# A minibinder against lumazine synthase

The target is bacterial 6,7-dimethyl-8-ribityllumazine synthase.

Target sequence: MSGSIVHEGTLSAAAQRVAIVAARFNDEIVSQLITGALSAHRKAGGKSADVEVVRVPGAFELPVAARRLAFAGQFTAIVALGCVVRGDTPHFDFVAGECARGLMQVALDTGVPVIFGVLTTETFEQAQERASVTRMNKGGESMHAALEMASLLTRW

Starting binder sequence: LEELRRLYAAVFDLELRWMARADETGSPEDDRTVDELEIALAALSEAIVEARRASGDDRDGRRDSR

The two are predicted to dock like this:
Amino acid sequence: MSGSIVHEGTLSAAAQRVAIVAARFNDEIVSQLITGALSAHRKAGGKSADVEVVRVPGAFELPVAARRLAFAGQFTAIVALGCVVRGDTPHFDFVAGECARGLMQVALDTGVPVIFGVLTTETFEQAQERASVTRMNKGGESMHAALEMASLLTRW
Amino acid sequence: LEELRRLYAAVFDLELRWMARADETGSPEDDRTVDELEIALAALSEAIVEARRASGDDRDGRRDSR
Repeated sequence: MSGSIVHEGTLSAAAQRVAIVAARFNDEIVSQLITGALSAHRKAGGKSADVEVVRVPGAFELPVAARRLAFAGQFTAIVALGCVVRGDTPHFDFVAGECARGLMQVALDTGVPVIFGVLTTETFEQAQERASVTRMNKGGESMHAALEMASLLTRW
Repeated sequence: LEELRRLYAAVFDLELRWMARADETGSPEDDRTVDELEIALAALSEAIVEARRASGDDRDGRRDSR
């Protein structure tokens, strides 16, 4: 068969070691993100020993922890999980913006895919809907993206 | 609210342990138990969010995500 070469990742967790770095702030939401991510990894054929979870105080600390994990050299992808809910002041925009910028920089500097699984919402109810493993399951979606990128980059 | 959060943490820890058990046993029953614990965690999360809303306070959100 002739045609263009297409490089694609898979959702298989085989041969993939994934780090999850997760903020503790808004833990009732972030814990659902973690549950979804772990479930997705297991259902993709992963073993619990192949996922390491690192907890940090809040979303602002996610980039430095992700950077340390990326430089450790043993993870094929990193999933960053957090929940930033808009409050009374513009702190929301600075925290979410610098978190996203820092995580992108880690991925570009190291070549290790870093998935932005940080919720940025107006209300806790919006965050709960997105995090819930029985609704939008954004934690699981983040792990799927991590596995796809990890498999792509390790084969290509 | 505190009671619900404590219960959530206990069930979350139980799910992690059952995942490791399911890995070792390969048992379909252990896999189903993990799935059931996930559903329970989602229900507890909804209860916690509802209890937080009913109190009219987002005290845990006061850190401004710092």

Nothing here is measured at the bench: the structures and all effects on binding are computed predictions.

## Helix 1 and the C-terminal tail

Problem: Could you kindly tell me whether the binder edits E15A/D60Y improve predicted affinity?

Solution: No, predicted affinity drops. In binder helix 1, E15 grazes target T35, while in helix 3, D60 skims target F25 and N26. Neither replacement keeps a steady contact, and binder D64 leaves target H91. These light contacts may matter collectively. The starting design remains the parent sequence, on which the next edits are made.

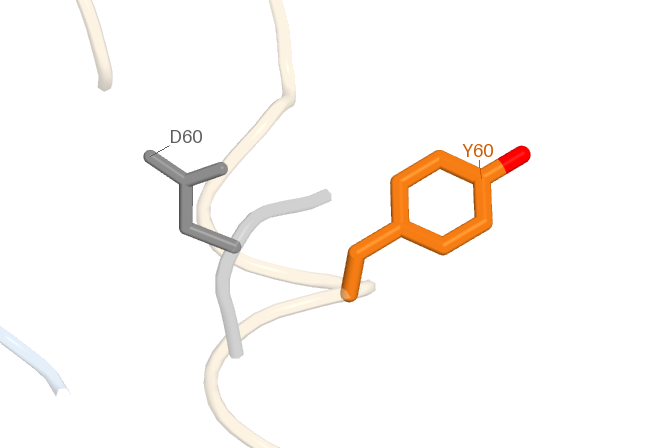
D60Y with the old binder laid onto the new pose, old side chain gray and new orange; target residues, blue in close-ups, are too distant to draw. Only one of the repeated predictions is pictured each time, with dashes for its possible hydrogen bonds; some don't hold up in repeat predictions, and the text doesn't count them.

Problem: Does R52F/S65F undermine what the parent sequence already does against the target?

Solution: Yes, it undermines predicted binding. In helix 2, F52 still lies against target E28 and F124 but cannot form arginine's salt bridge to E28. In the tail, F65 loses serine's contacts with target F25 and V84, perhaps because the ring is too bulky. Either edit could be responsible, and both are dropped.

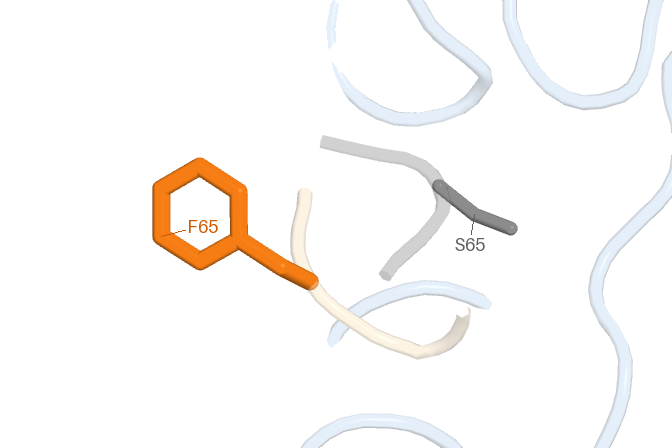
S65F with the old binder laid onto the new pose and no target residue near enough to draw.

Problem: True or false: E15Y/S65N changes predicted binding very little.

Solution: False; predicted binding improves. Binder Y15 rests against target T35, which glutamate only grazed. In the tail, N65 keeps serine's contacts with target F25 and V84, hydrogen-bonds to the backbone of target V85, and bonds through its own backbone to target H91. Both the aromatic surface and the polar contacts plausibly help. The pair enters the parent sequence.

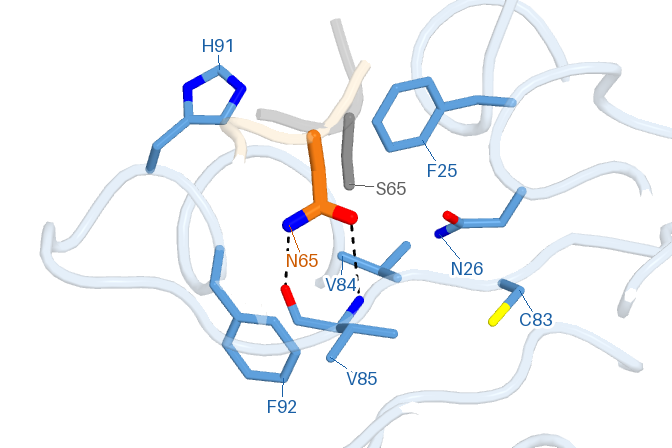
S65N with target F25, V84, V85 and H91.

Problem: The claim is that M19L/E36D gives a better predicted binder than the parent sequence. Agree or disagree?

Solution: Disagree; the two are predicted to be about equal. In helix 1, M19 touches target L38 and R42, whereas the shorter leucine reaches only L38, a hydrophobic contact that may suffice. Binder position 36, in helix 2, has no lasting partner with either acid. Neither edit is kept.

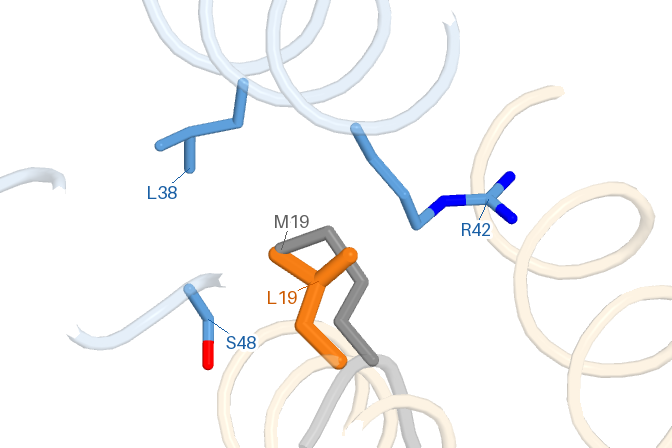
M19L with target L38, R42 and S48.

## Polar contacts along the interface

Problem: I'm worried R5A/E46D might wreck binding. Should I be?

Solution: No, it seems to leave predicted binding alone. Alanine removes the salt bridge from R5, in binder helix 1, to target E28. In helix 2, D46 preserves glutamate's bridge to target R135 and adds a hydrogen bond to target Q128. The lost bridge may be dispensable, or the gain may offset it. The parent sequence stays.

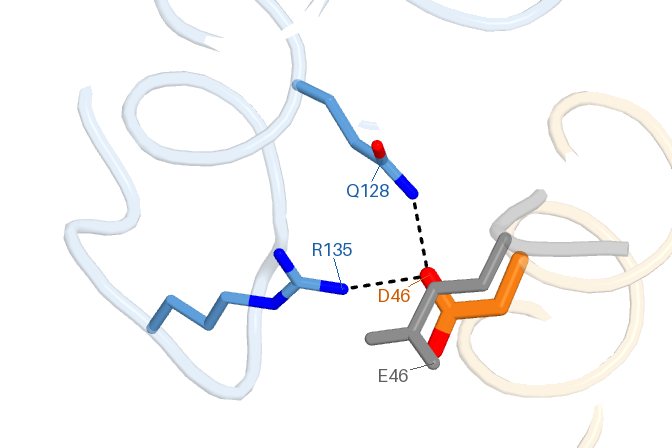
E46D with target Q128 and R135.

Problem: Quick question: does Y8H/D64E make the binder bind better?

Solution: No, modelled binding stays about the same. In helix 1, Y8 leans on target S31 and hydrogen-bonds to target Q32; the smaller histidine instead hydrogen-bonds to S31. In the tail, the longer E64 settles against target H91, which aspartate only brushes, possibly compensating. Neither edit carries forward.

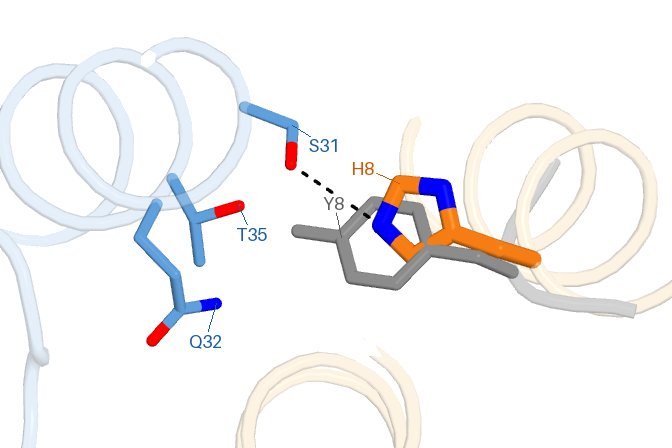
Y8H with target S31, Q32 and T35.

Problem: Would you be so good as to say whether R62D/N65S improves affinity?

Solution: No, computed affinity is steady. In helix 3, D62 grazes target D88, where arginine had no lasting partner. Serine at binder position 65 gives up target V84 and V85 but retains target F25 and the backbone bond to H91. This hints that Y15 matters more to the earlier gain, although R62D clouds the comparison. The parent sequence keeps R62 and N65.

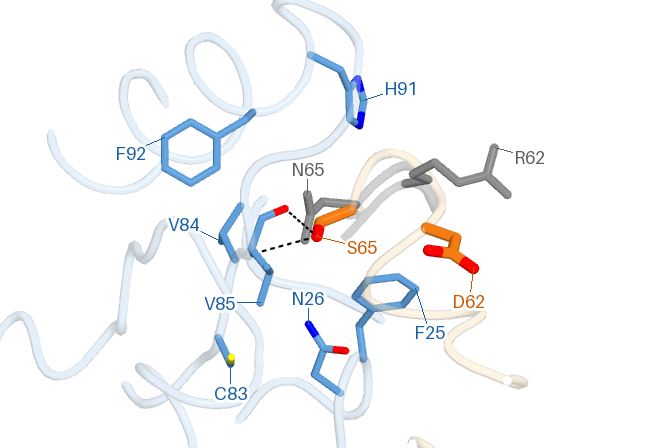
N65S and R62D with target F25, V84, V85 and H91.

Problem: Does E38Q/L41V undermine the parent sequence's predicted hold on the target?

Solution: Yes, predicted binding is far worse. Both positions lie in helix 2. Q38 still touches target T35 but loses glutamate's hydrogen bond to target S39, and carries no charge to complement nearby target K43. V41 meets T35 but lacks leucine's backbone hydrogen bond to target Q32; valine also suits helices less well. Either change could explain the fall, and both are discarded.

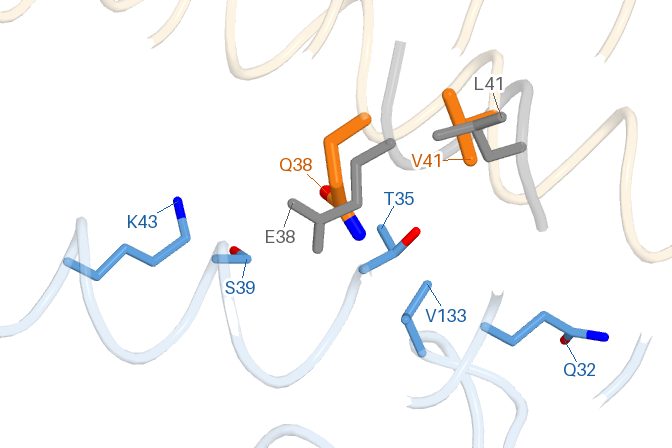
E38Q and L41V with target Q32, T35, S39 and K43.

## The face of helix 1

Problem: True or false: Y8Q/L16D makes little difference to predicted binding.

Solution: False; predicted binding deteriorates. Binder Q8 trades tyrosine's contacts with target S31 and Q32 for a hydrogen bond to S31, and D16 loses leucine's faint contact with target L38. Histidine makes the same trade at position 8 without evident cost, so suspicion falls partly on placing a charge near hydrophobic L38, though this round cannot isolate it. Both edits are dropped.

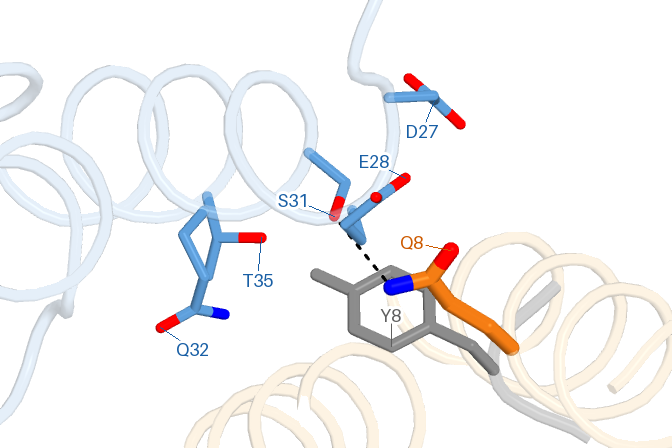
Y8Q with target E28, S31, Q32 and T35.

Problem: Someone claims that Y8I/D58L beats the parent sequence in predicted binding. Do you agree?

Solution: Disagree; modelled binding is about equal. Binder I8 leaves target S31 and Q32 to rest against E28. In helix 3, L58 reaches target F124, whereas aspartate had no steady partner. Tyrosine therefore looks replaceable here, though the new hydrophobic contact could mask a cost. The parent sequence is unchanged.

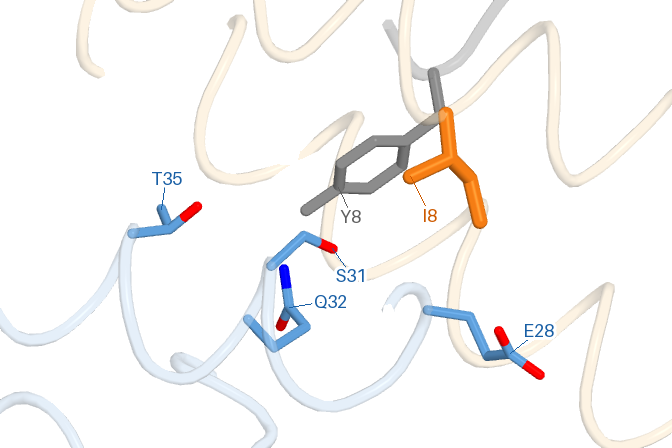
Y8I with target E28, S31, Q32 and T35.

Problem: Should I worry that Y8Q/F12I might wreck binding?

Solution: Yes, binding is predicted to worsen greatly. Binder Q8 again replaces tyrosine's contacts with a hydrogen bond to target S31. One helical turn along, F12 lies against target I34, but I12 merely skims S31. The fall exceeds that with Y8Q/L16D, suggesting that the ring's reach to hydrophobic I34 matters, at least once Y8 is gone. Neither edit is kept.

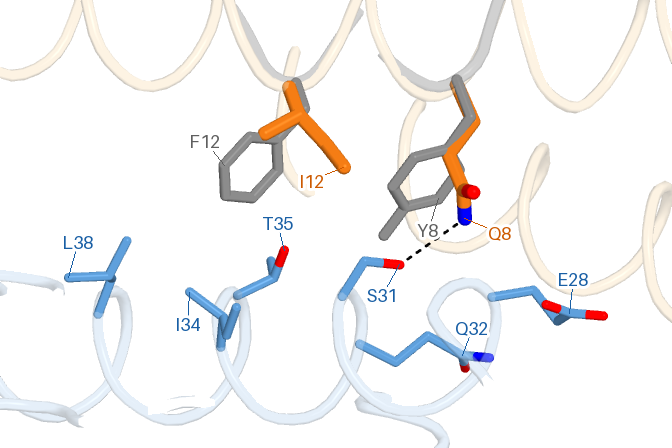
Y8Q and F12I with target S31, Q32, I34 and L38.

Problem: Quickly now: does R5E/Y15F make binding better?

Solution: No, predicted binding stays about the same. Reversing the charge at binder position 5 removes the bridge to target E28, again without a net penalty. Binder F15 keeps tyrosine's contact with target T35 and also meets L38, suggesting that the ring matters more than its hydroxyl. The parent sequence stands.

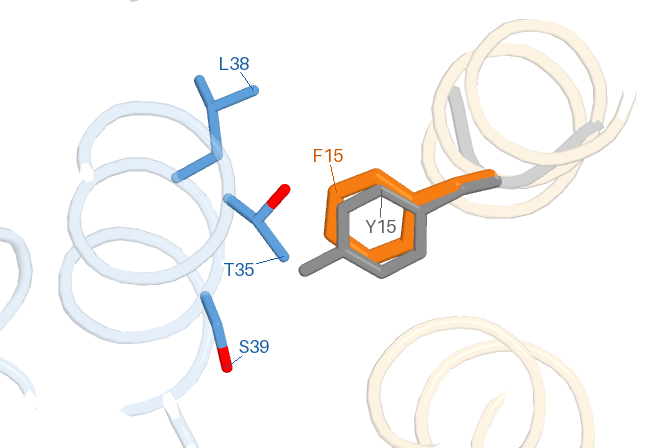
Y15F with target T35, L38 and S39.

## Helix 2 and its surroundings

Problem: I'd be obliged if someone could tell me whether A20P/S45F improves affinity.

Solution: Yes, predicted affinity improves. In helix 2, S45 touches target Q32 and hydrogen-bonds to the backbone of target E28. Phenylalanine gives up that bond but spreads across target I29, Q32, Q128 and S132, while binder Y8 gains bonds to the backbone of target E28 and Q32. Position 20, in helix 1, only brushes target S48 as alanine or proline. The surface buried by F45 is the likelier cause, though it is not tested alone. Both edits join the parent sequence.

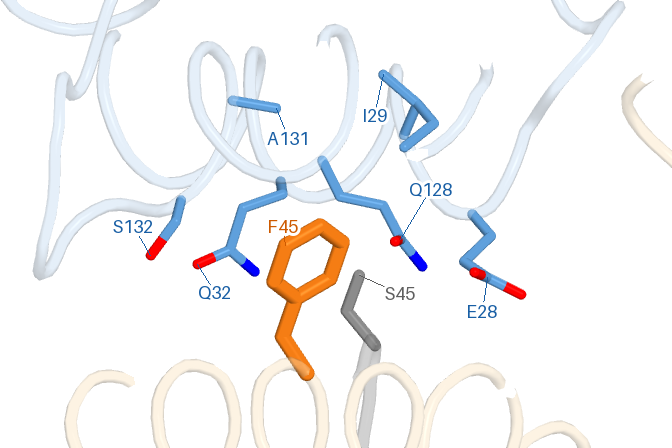
S45F with target E28, I29, Q32, Q128 and S132.

Problem: Does A9P/R62S undermine what this parent sequence does well?

Solution: No, it keeps pace in the predictions. Neither binder position 9, in helix 1, nor 62, in helix 3, holds a steady target contact before or after. Proline often disturbs a helix, and the contacts do not explain why it is tolerated here. Neither edit is adopted.

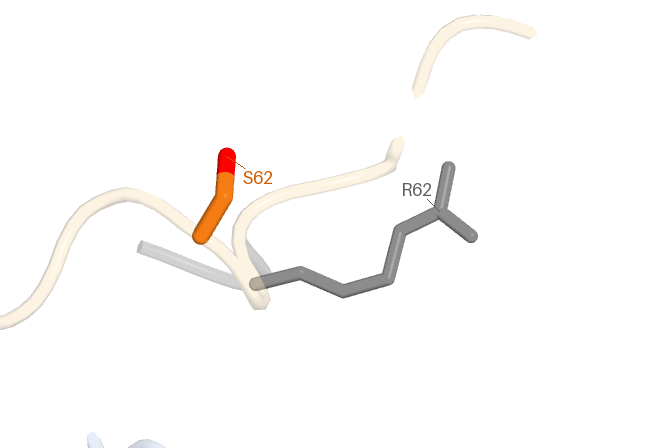
R62S with the old binder laid onto the new pose and no target residue within drawing range.

Problem: True or false: M19L/I48T hardly changes predicted binding.

Solution: True, predicted binding holds level. Binder L19 again preserves methionine's contact with target L38, now adding a backbone hydrogen bond to target S48. In helix 2, I48 only grazes target E28, and threonine grazes E28 and Q128, so there is probably little to lose. The parent sequence stays.

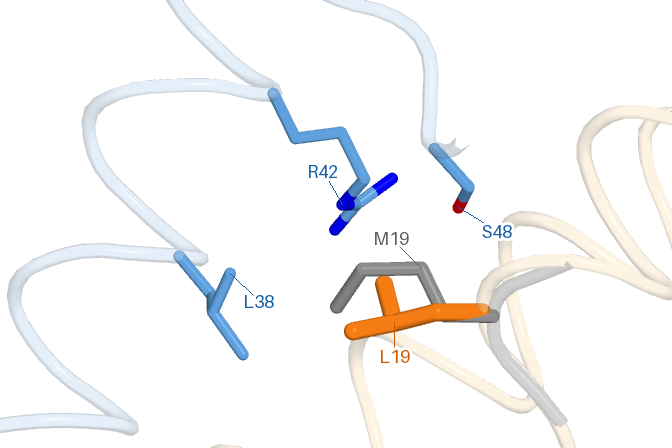
M19L with target L38, R42 and S48.

Problem: Agree or disagree: A42L/R63F gives a better predicted binder than the parent sequence.

Solution: Disagree; it is predicted to bind worse. In helix 2, L42 presses against target V133 and T134, which alanine only skims. In the tail, F63 makes weaker contact with target F25 than arginine does. Binder Y8 also loses its contacts with target E28 and the backbone of Q32. Leucine's bulk may shift the helices, or the tail may loosen. Both edits are dropped.

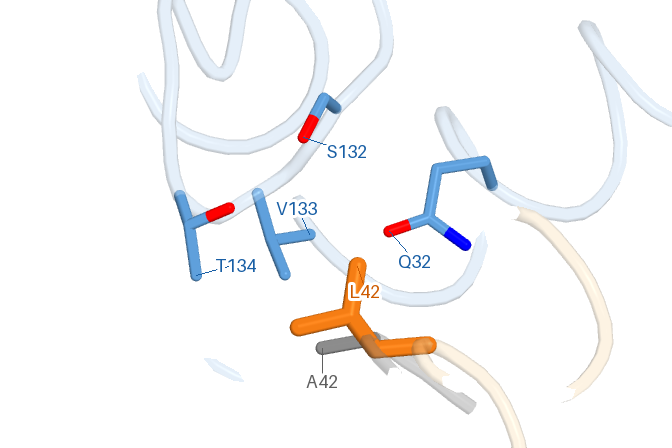
A42L with target Q32, S132, V133 and T134.

Problem: I fear D64Y/R66P might spoil binding. Is there reason to?

Solution: No, modelled binding seems undisturbed. In the binder's tail, position 64 stays marginal, with tyrosine just brushing target F25. P66 grazes target H91, losing arginine's contact with F25 and its backbone bond to target A59. Binder R63 and N65 also shed contacts. These losses do not explain the level outcome, and the parent sequence is retained.

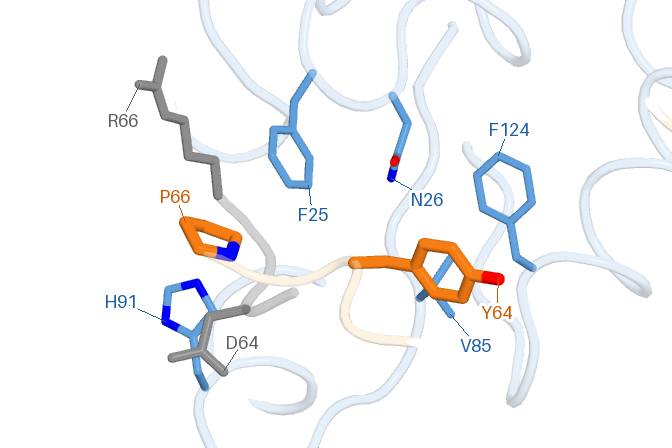
R66P and D64Y, the old binder laid onto the new pose, with target F25, N26, V85, H91 and F124.

Problem: A quick one: does V49Q/D60V make the binder bind better?

Solution: No, expected binding stays about the same. In helix 2, Q49 keeps valine's contact with target Q128 and adds hydrogen bonds to target E28 and Q128. In helix 3, V60 removes a negative charge near E28 but largely loses aspartate's contact with target F124. Gains and losses may cancel. Neither edit is kept.

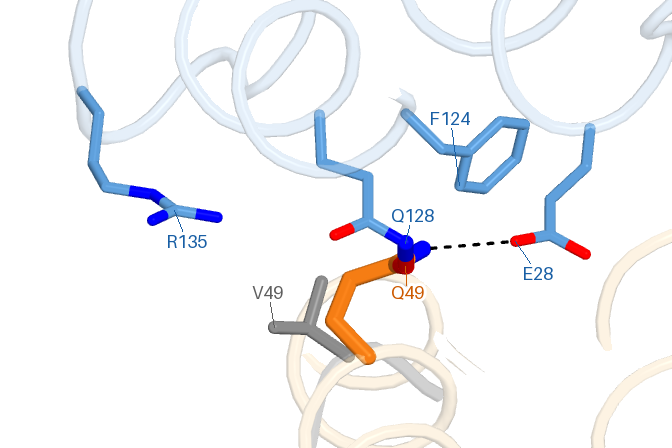
V49Q with target E28, F124, Q128 and R135.

## The interface as a whole

The best design carries E15Y/A20P/S45F/S65N. It is predicted to bind better than the start, and its interface is modelled with confidence.

Final sequence: LEELRRLYAAVFDLYLRWMPRADETGSPEDDRTVDELEIALAALFEAIVEARRASGDDRDGRRDNR

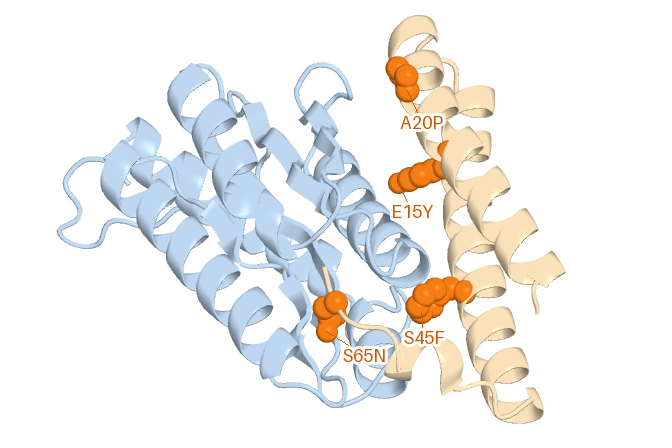
The whole final complex, target pale blue and binder pale orange, with side chains that differ from the start as orange spheres.

What does this target want? Because edits come in pairs, preferences at single positions are inferences. The predictions favor aromatic rings on binder helix 1, with F12 against target I34 and tyrosine or phenylalanine at 15 against target T35 and L38. Methionine or leucine serves at 19. On helix 2, they favor F45 spanning target I29, Q32, Q128 and S132, alongside E38 facing target S39 and K43, and L41 against target T35. Either acid at binder position 46 pairs with target R135.

Binder D31 and D35 form salt bridges to target R42, although no round tests them. In the tail, a small polar residue at 65, asparagine or serine, fits beside target F25. Binder positions 5, 48, 49, 62 and 64 appear more forgiving.

The predictions discourage removing the rings at binder positions 8 and 12 together, neutralizing E38 while shortening L41, and combining Q8 with an acid at 16. They also disfavor E15A/D60Y, R52F/S65F and A42L/R63F, each of which introduces a ring that finds little to touch. Added bulk is favored where it lies across the target's surface and leaves the neighboring polar contacts largely in place.